Scientist: The target is small ribosomal subunit protein uS15c.

Target sequence: MKKNSFISVISDEKKEENKGSVEFQVFCFTNKIRRLTLHLELHKKDYSSQRGLRKTLGKRQRLLAYLLKINGVRYKELISKLNIRELKTR

Starting nanobody, numbered sequentially along the chain: EVQLVESGGGLVQPGGSLRLSCTASGMINGNNSMGWYRQAPGNQRELAATIFDDGFPLYADSVKGRFTISRDKNTVYLQMNSLKPEDTAVYYCHLREFGLGGGSEKYWGQGTQVTVSS

The two are predicted to dock like this:
């Protein structure tokens, strides 16, 4: 139910309008990143998926940078609603 | 600080069942997976089963059909049925958080011995 709660927190009354929103796209990329990262735990030499992960990370980063530039309040709310903090890459 | 509190395990005969549980205490990232890795003597630690925060499970081939992972918020359960001597290992609860910049954080439990022997 966490996935449904996240979508509800974004906007129930604007669900159809928000499928193309920056916030919804960030949510979708975040889920894709999660799937690819765990897939690579089992398939460490799947270089196609490694490229896909890097591309998806880049897409999410660009959307987050755009959102921060145009609306810092929405950016902070999105980060809080996702409950994702930055973690150091190694 | 995130802590993993494990329970379950023990000694069981072949064909028996055990249930493991693990609870993550503290604040965890909204994108995460929880589950178990296992390590038999002389072997590398390997994934047994894991489940995403949205409930999507992933199993190693060696346990499919015998193990079932389930999740209630920050607590995960591993039901291990039809246990074989090959399942003997230390089972480590595992939490992986996924960050915004592509990083991840891994947390390990202390490990729970599971022994399948006559």
């Amino acid at each position: 139910m966490k996935k449904n709660s996240f979508i509800s927190v974004i906007s129930d009354e604007k669900k159809e309008e928000n499928k193309g929103s920056v916030e919804f796209q960030v949510f979708c990329f975040t889920n894709k990143i999660r799937r690819l990262t765990l897939h690579l735990e089992l398939h460490k030499k799947d270089y196609s998926s490694q490229r896909g992960l890097r591309k998806t990370l880049g897409k999410r980063q660009r959307l987050l940078a755009y959102l921060l530039k145009i609306n810092g309040v929405r950016y902070k709310e999105l980060i809080s609603k996702l409950n994702i903090r930055e973690l150091k890459t190694r | 600080e995130v802590q993993l509190v494990e329970s379950g395990g023990g000694l069981v005969q072949p064909g028996g069942s055990l249930r493991l549980s693990c609870t993550a205490s503290g604040m965890i990232n909204g994108n995460n997976s929880m589950g178990w890795y296992r390590q038999a003597p002389g072997n590398q630690r390997e994934l047994a089963a894991t489940i995403f925060d949205d409930g999507f499970p992933l199993y190693a081939d060696s346990v499919k059909g015998r193990f079932t992972i389930s999740r209630d918020k920050n607590t995960v359960y591993l039901q291990m049925n039809s246990l074989k001597p090959e399942d003997t290992a230390v089972y480590y609860c595992h939490l992986r958080e996924f960050g915004l910049g592509g990083g991840s954080e891994k947390y390990w439990g202390q490990g729970t011995q599971v022994t399948v022997s006559s």

Colleague: All structures and outcomes here are computed predictions, not measurements.

Scientist: Does Asn29Asp/Phe98Ile hurt the binder's binding?

Colleague: Yes, it is predicted to. In the starting design, our reference, Asn29 in CDR1 rests against target Arg85, and Phe98 in CDR3 against target Arg34 and Thr37. The mutant has no reliable pose, so its contacts can't be read.

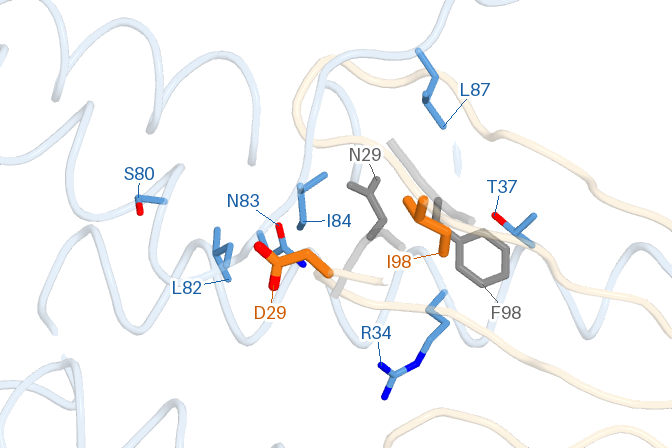
Asn29Asp/Phe98Ile overlaid on the reference pose near target Arg34, Thr37 and Asn83, with old side chains gray, new ones orange and target residues blue. The close-ups each come from a single predicted structure, whose polar contacts are dashed; the text follows the consensus of the predictions, so the two can differ.

Scientist: What happens to affinity when Arg96Asn/Phe98Glu is introduced?

Colleague: Predicted affinity falls, and the binder's placement is uncertain. In CDR3, neutral Asn96 cannot reproduce Arg96's salt bridge with target Glu41, and Glu98 swaps a packing ring for a charge. Either could be responsible.

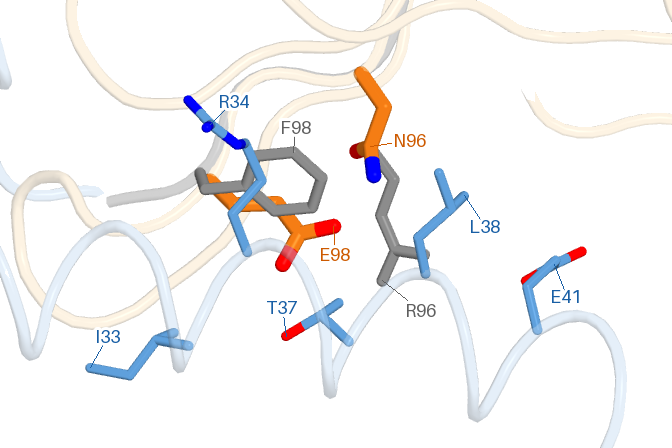
Arg96Asn/Phe98Glu overlaid on the reference pose near target Arg34, Thr37 and Glu41.

Scientist: Tell me plainly whether Gly30Leu/Leu100Glu helps or harms binding.

Colleague: It harms predicted binding, leaving no dependable pose. Binder Gly30 had a backbone hydrogen bond with target Asn83, while Leu100 in CDR3 lay against target Ile79 and Ile84. A carboxylate probably suits those hydrophobic neighbours poorly, though the mutations aren't separated.

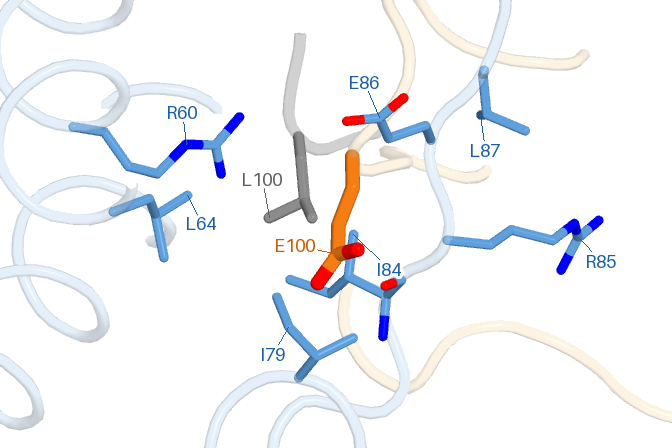
Leu100Glu overlaid on the reference pose near target Arg60, Ile79 and Ile84.

Scientist: If Asn32His/Phe98Arg went in, would the complex be more or less stable?

Colleague: Less stable, by prediction, and again no pose is trustworthy. Asn32 in CDR1 only grazed target Arg34. Arg98 would bring a positive charge toward that same arginine, which may be the greater problem.

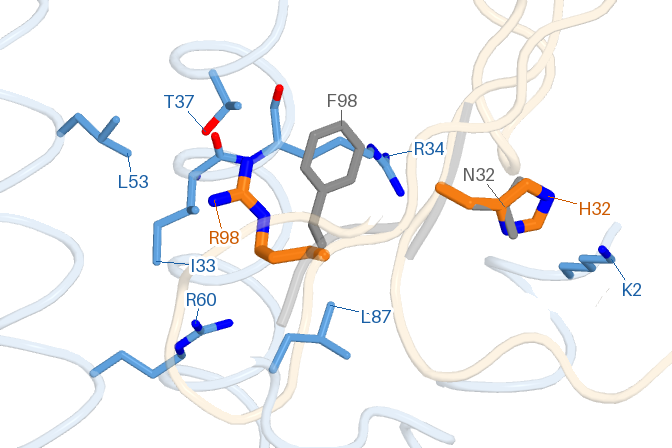
Asn32His/Phe98Arg overlaid on the reference pose near target Arg34 and Thr37.

Scientist: Up, down, or flat: binding after Asn29Phe/Gly99Thr?

Colleague: Sharply up in the prediction, so this becomes the reference. Phe29 covers target Ile84 as well as Arg85, plausibly burying more nonpolar surface. Thr99 in CDR3 trades a backbone hydrogen bond to target Arg60 for packing against Arg85 and Leu87. Binder Asn31 and Leu100 also gain hydrogen bonds to the backbone of target Leu82 and Arg85, respectively. The credit belongs to the pair.

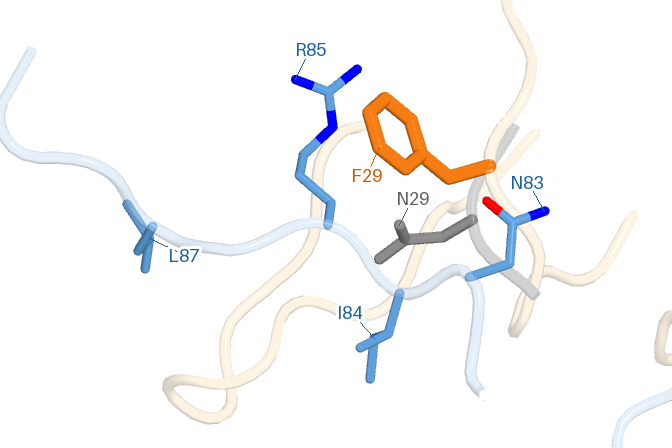
Asn29Phe beside target Asn83, Ile84 and Arg85.

Scientist: Can Phe29Ile/Phe56Tyr be regarded as beneficial for engaging the target?

Colleague: No, it is predicted to be inconsequential, and the reference stays. Ile29 keeps target Ile84 and Arg85 and adds Asn83, although binder Gly30 loses its backbone bond there. In CDR2, Tyr56 leans on target Arg35 just as phenylalanine did.

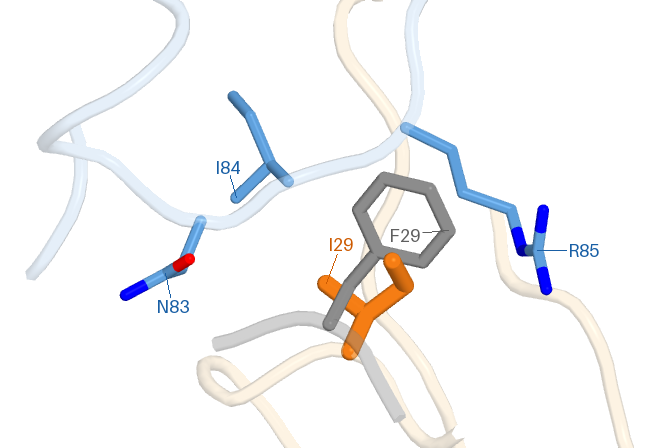
Phe29Ile beside target Asn83, Ile84 and Arg85.

Scientist: Does Leu100Met hurt binding?

Colleague: Yes, badly, according to the prediction, and no convincing pose remains. Binder Leu100 nestles against target Leu64, Ile79, Ile84 and Glu86, with its backbone bonded to Arg60 and Arg85. Methionine is hydrophobic too, so I infer that leucine's branched shape matters.

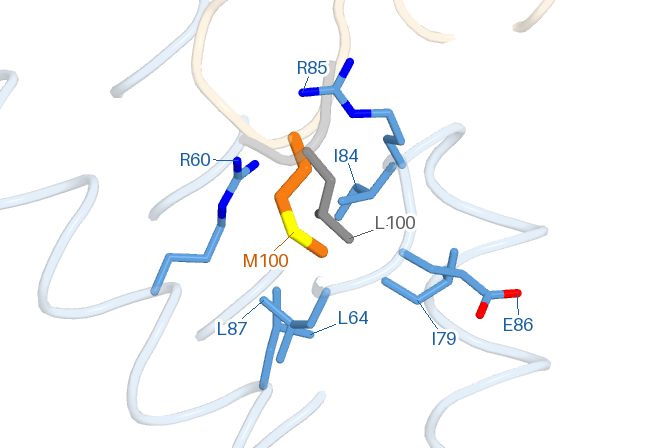
Leu100Met near target Leu64, Ile79 and Ile84.

Scientist: What happens to affinity with Gly30Ser/Glu105Val?

Colleague: Predicted affinity rises, and both mutations join the reference. Ser30 keeps glycine's backbone bond with target Asn83 and adds packing and another hydrogen bond to it, a natural use for a small polar side chain. Val105 in CDR3 touches target Arg85, as glutamate did, and binder Thr99 recovers the backbone bond to Arg60. Neither mutation is tested alone.

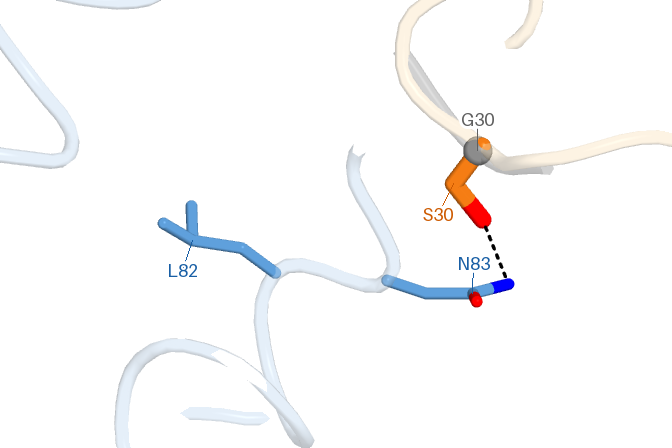
Gly30Ser beside target Leu82 and Asn83.

Scientist: Does Ser33Val/Phe98Trp help or harm?

Colleague: It harms predicted binding greatly. Binder Phe98 spanned target Arg34, Thr37 and Leu38, but Trp98 holds only Thr37. In CDR1, Ser33 brushed Leu38, whereas Val33 makes no lasting contact. Binder Asn31 and Arg96 also lose packing, suggesting that the added bulk unsettles the fit.

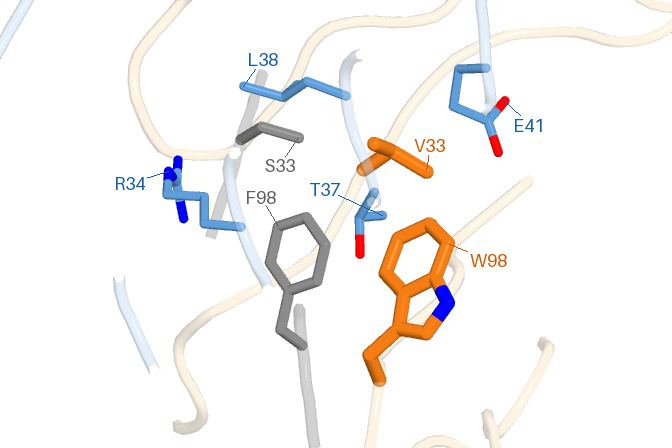
Ser33Val/Phe98Trp near target Arg34, Thr37 and Leu38.

Scientist: With Ser30Thr/Ser104Tyr, would the complex be more or less stable?

Colleague: Much less stable, as modelled. Thr30 still engages target Asn83 and bonds to the backbone of Leu82. Tyr104 in CDR3 reaches target Thr37, where serine had no steady partner, and binder Asp54 gains a salt bridge with Arg35. These contacts don't explain the drop.

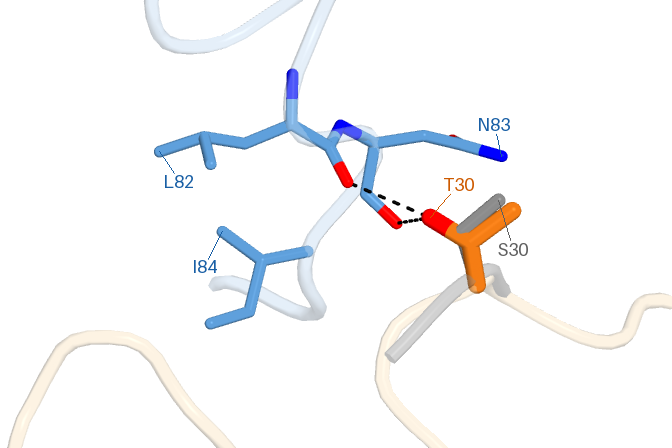
Ser30Thr beside target Leu82, Asn83 and Ile84.

Scientist: Up, down, or flat after Leu100Thr?

Colleague: Far down, computationally. Binder Thr100 still hydrogen-bonds to target Arg60 and Arg85 and touches Ile84, but loses Leu64, Ile79 and Glu86. Binder Ser30 also loses its backbone bond and packing with Asn83. A shorter, more polar side chain seems unable to fill leucine's place.

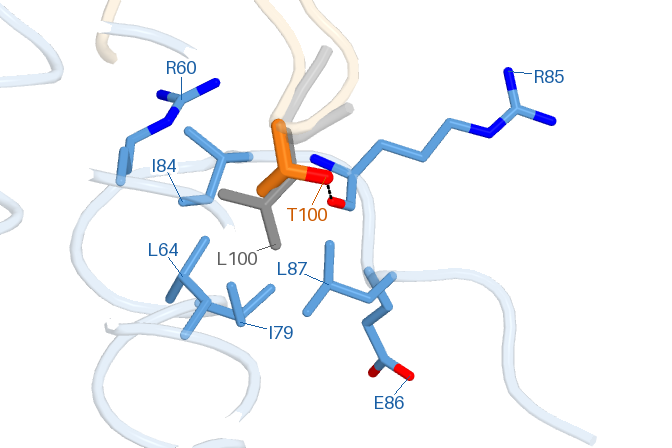
Leu100Thr near target Leu64, Ile79 and Ile84.

Scientist: Can Phe52Leu be regarded as beneficial?

Colleague: Yes, it is predicted to be, and it is carried into the reference. This CDR2 residue keeps target Arg34 and Leu38 while releasing Arg35. Meanwhile binder Ser33 packs against Leu38, Phe29 reaches Asn83, and Asn31 gains a backbone bond with Asn83. The smaller side chain may let CDR1 settle closer.

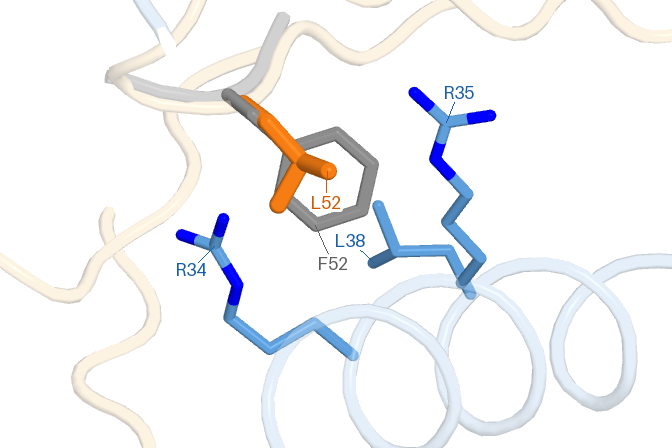
Phe52Leu beside target Arg34, Arg35 and Leu38.

Scientist: Does Thr99Tyr/Tyr107Asp hurt binding?

Colleague: Yes, predicted binding weakens. Tyr99 extends from target Arg85 to Leu87 and Lys88 but lacks threonine's backbone bond to Arg60. In CDR3, Tyr107 was hydrogen-bonded to Arg85, and the shorter Asp107 finds no stable partner despite its complementary charge. The extra packing apparently doesn't repay those losses.

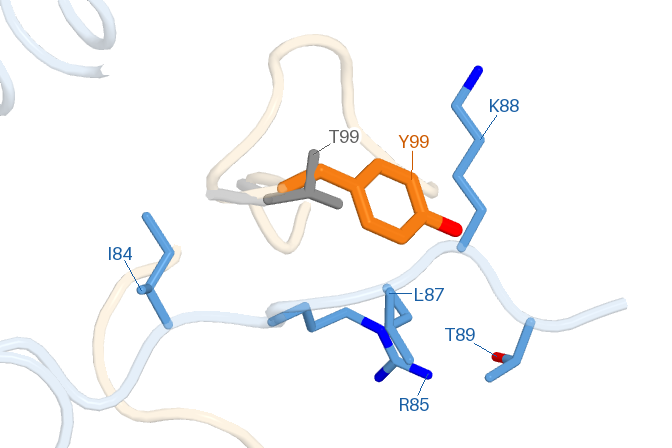
Thr99Tyr near target Arg85, Leu87 and Lys88.

Scientist: What does Leu58Tyr/Leu100Arg do to affinity?

Colleague: Predicted affinity falls steeply. Tyr58 in CDR2 keeps leucine's contacts with target Leu38 and Leu42. Arg100 gains a salt bridge with target Glu86 and a hydrogen bond to Tyr75 but loses Ile79, and binder Ser30 loosens from Asn83. New polar bonds probably can't replace leucine's fit, though Tyr58 may share the blame.

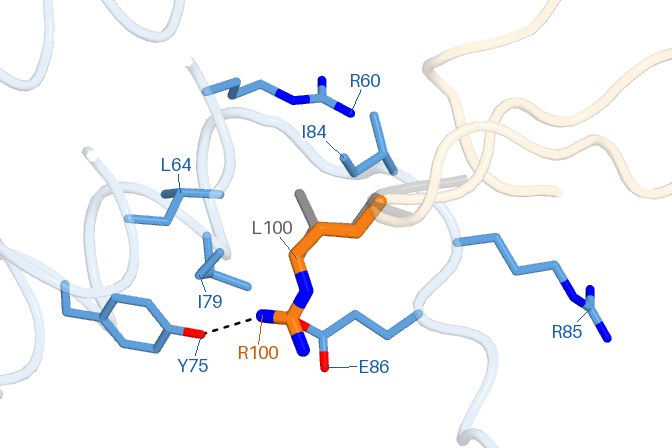
Leu100Arg near target Tyr75, Ile79 and Glu86.

Scientist: Plainly, does Phe29Tyr/Glu97Leu help or harm?

Colleague: Neither, really, in the prediction, so the reference stands. Tyr29 keeps phenylalanine's contacts with target Asn83, Ile84 and Arg85. Leu97 in CDR3 replaces a salt bridge to Arg85 with packing. Binder Tyr107 loses its hydrogen bond to that arginine while Phe98 gains a backbone one, so the changes may cancel.

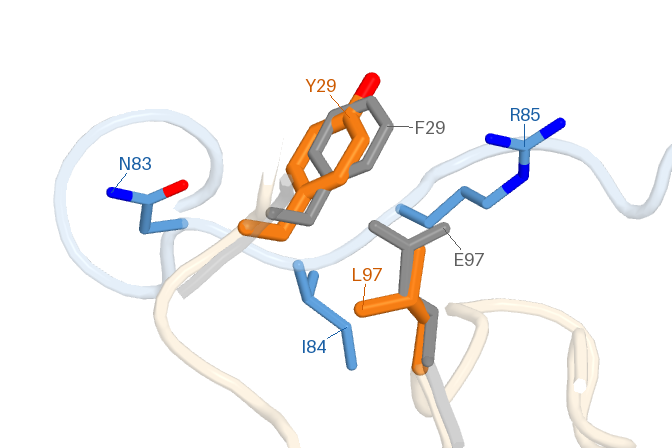
Phe29Tyr/Glu97Leu beside target Asn83, Ile84 and Arg85.

Scientist: Would Gly101Arg make the complex more or less stable?

Colleague: It is modelled as about equally stable, and isn't kept. Gly101 in CDR3 only skims target Leu57 and Arg60. Arginine also skims Gln61 and Glu86 but forms no salt bridge, so it seems to add little.

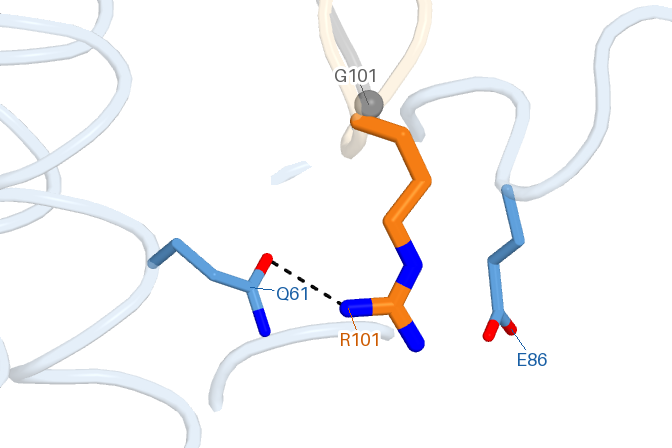
Gly101Arg near target Gln61 and Glu86.

Scientist: Up, down, or flat with Phe98Trp by itself?

Colleague: Down, the prediction says. Binder Trp98 keeps target Arg34, Thr37 and Leu38 and even hydrogen-bonds to Thr37. However, binder Phe29 loses Ile84, and Asn31 loses its hydrogen bond to Arg34 and its backbone bond with Asn83. The larger ring may cost CDR1 more than it gains locally.

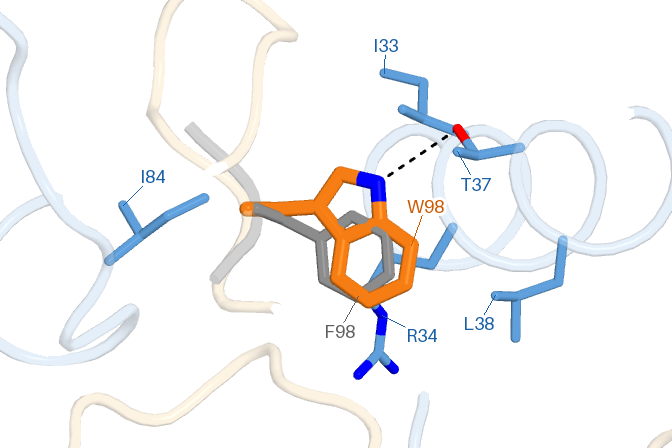
Phe98Trp beside target Arg34, Thr37 and Leu38.

Scientist: Is Phe29Leu/Ser33Tyr beneficial for engaging the target?

Colleague: No, it is predicted to be strongly detrimental. Leu29 touches the same target residues as phenylalanine. Tyr33 spreads from target Leu38 to Thr37 and Glu41, hydrogen-bonding to the latter. But binder Phe98 loses Leu38, Ser30 its backbone bond with Asn83, and Tyr107 its bond to Arg85. I suspect crowding at position 33, though it isn't isolated.

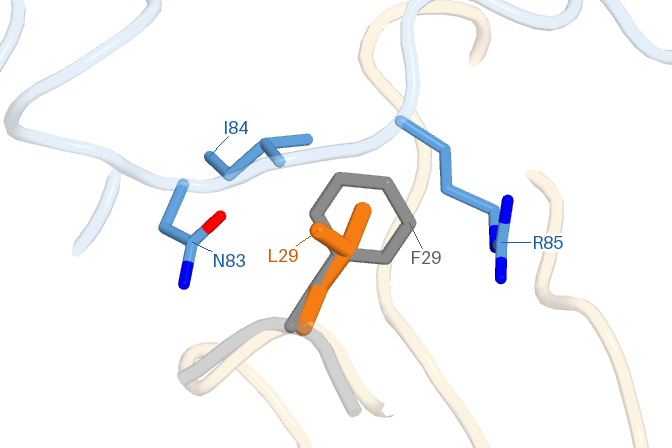
Phe29Leu beside target Asn83, Ile84 and Arg85.

Scientist: Does Ser30Gln hurt binding?

Colleague: No, predicted binding is essentially unchanged, and serine stays. Binder Gln30 keeps the backbone bond and packing with target Asn83 but drops serine's extra hydrogen bond, which suggests that bond is dispensable.

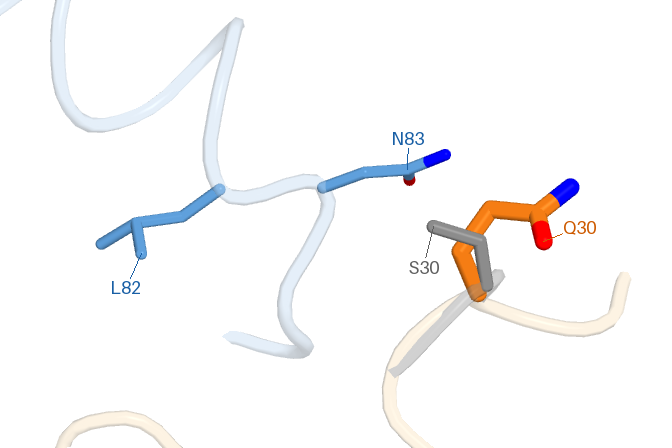
Ser30Gln beside target Leu82 and Asn83.

Scientist: Which design is best overall?

Colleague: The one carrying Asn29Phe/Gly30Ser/Phe52Leu/Gly99Thr/Glu105Val. It is predicted to bind far better than the starting nanobody, with a confidently modelled interface.

Final sequence: EVQLVESGGGLVQPGGSLRLSCTASGMIFSNNSMGWYRQAPGNQRELAATILDDGFPLYADSVKGRFTISRDKNTVYLQMNSLKPEDTAVYYCHLREFTLGGGSVKYWGQGTQVTVSS

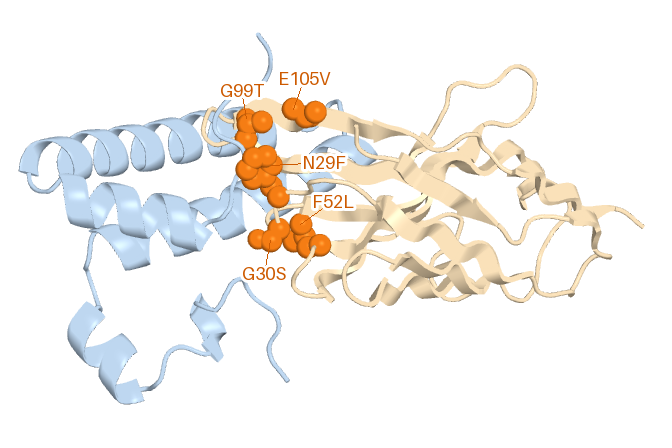
The whole final complex, with the target pale blue, the binder pale orange and side chains that differ from the start as orange spheres.

Scientist: So what does this target want from a binder?

Colleague: The predictions favor a close fit to both its helical surface and the loop from Asn83 to Lys88. Keep leucine at binder position 100, against target Leu64, Ile79 and Ile84, and phenylalanine at 98, against Arg34, Thr37 and Leu38. Every mutant replacing either fares worse, even with a similar side chain.

Along the target loop, they favor a sizeable hydrophobic residue at binder position 29, serine or glutamine at 30, and backbone hydrogen bonds to Asn83 and Arg85. Thr99 and Val105, each introduced with another mutation, pack against Arg85. On the helix, leucine beats phenylalanine at binder position 52. The best design also keeps salt bridges from binder Arg96 to target Glu41, Asp53 and Asp54 to Arg34, and Glu97 to Arg85, though the last appears replaceable.

Avoid charge at binder positions 98 and 100, and be wary of bulk at 33 and 98. Extra contacts at one residue often accompany weaker predicted binding when its neighbours lose theirs.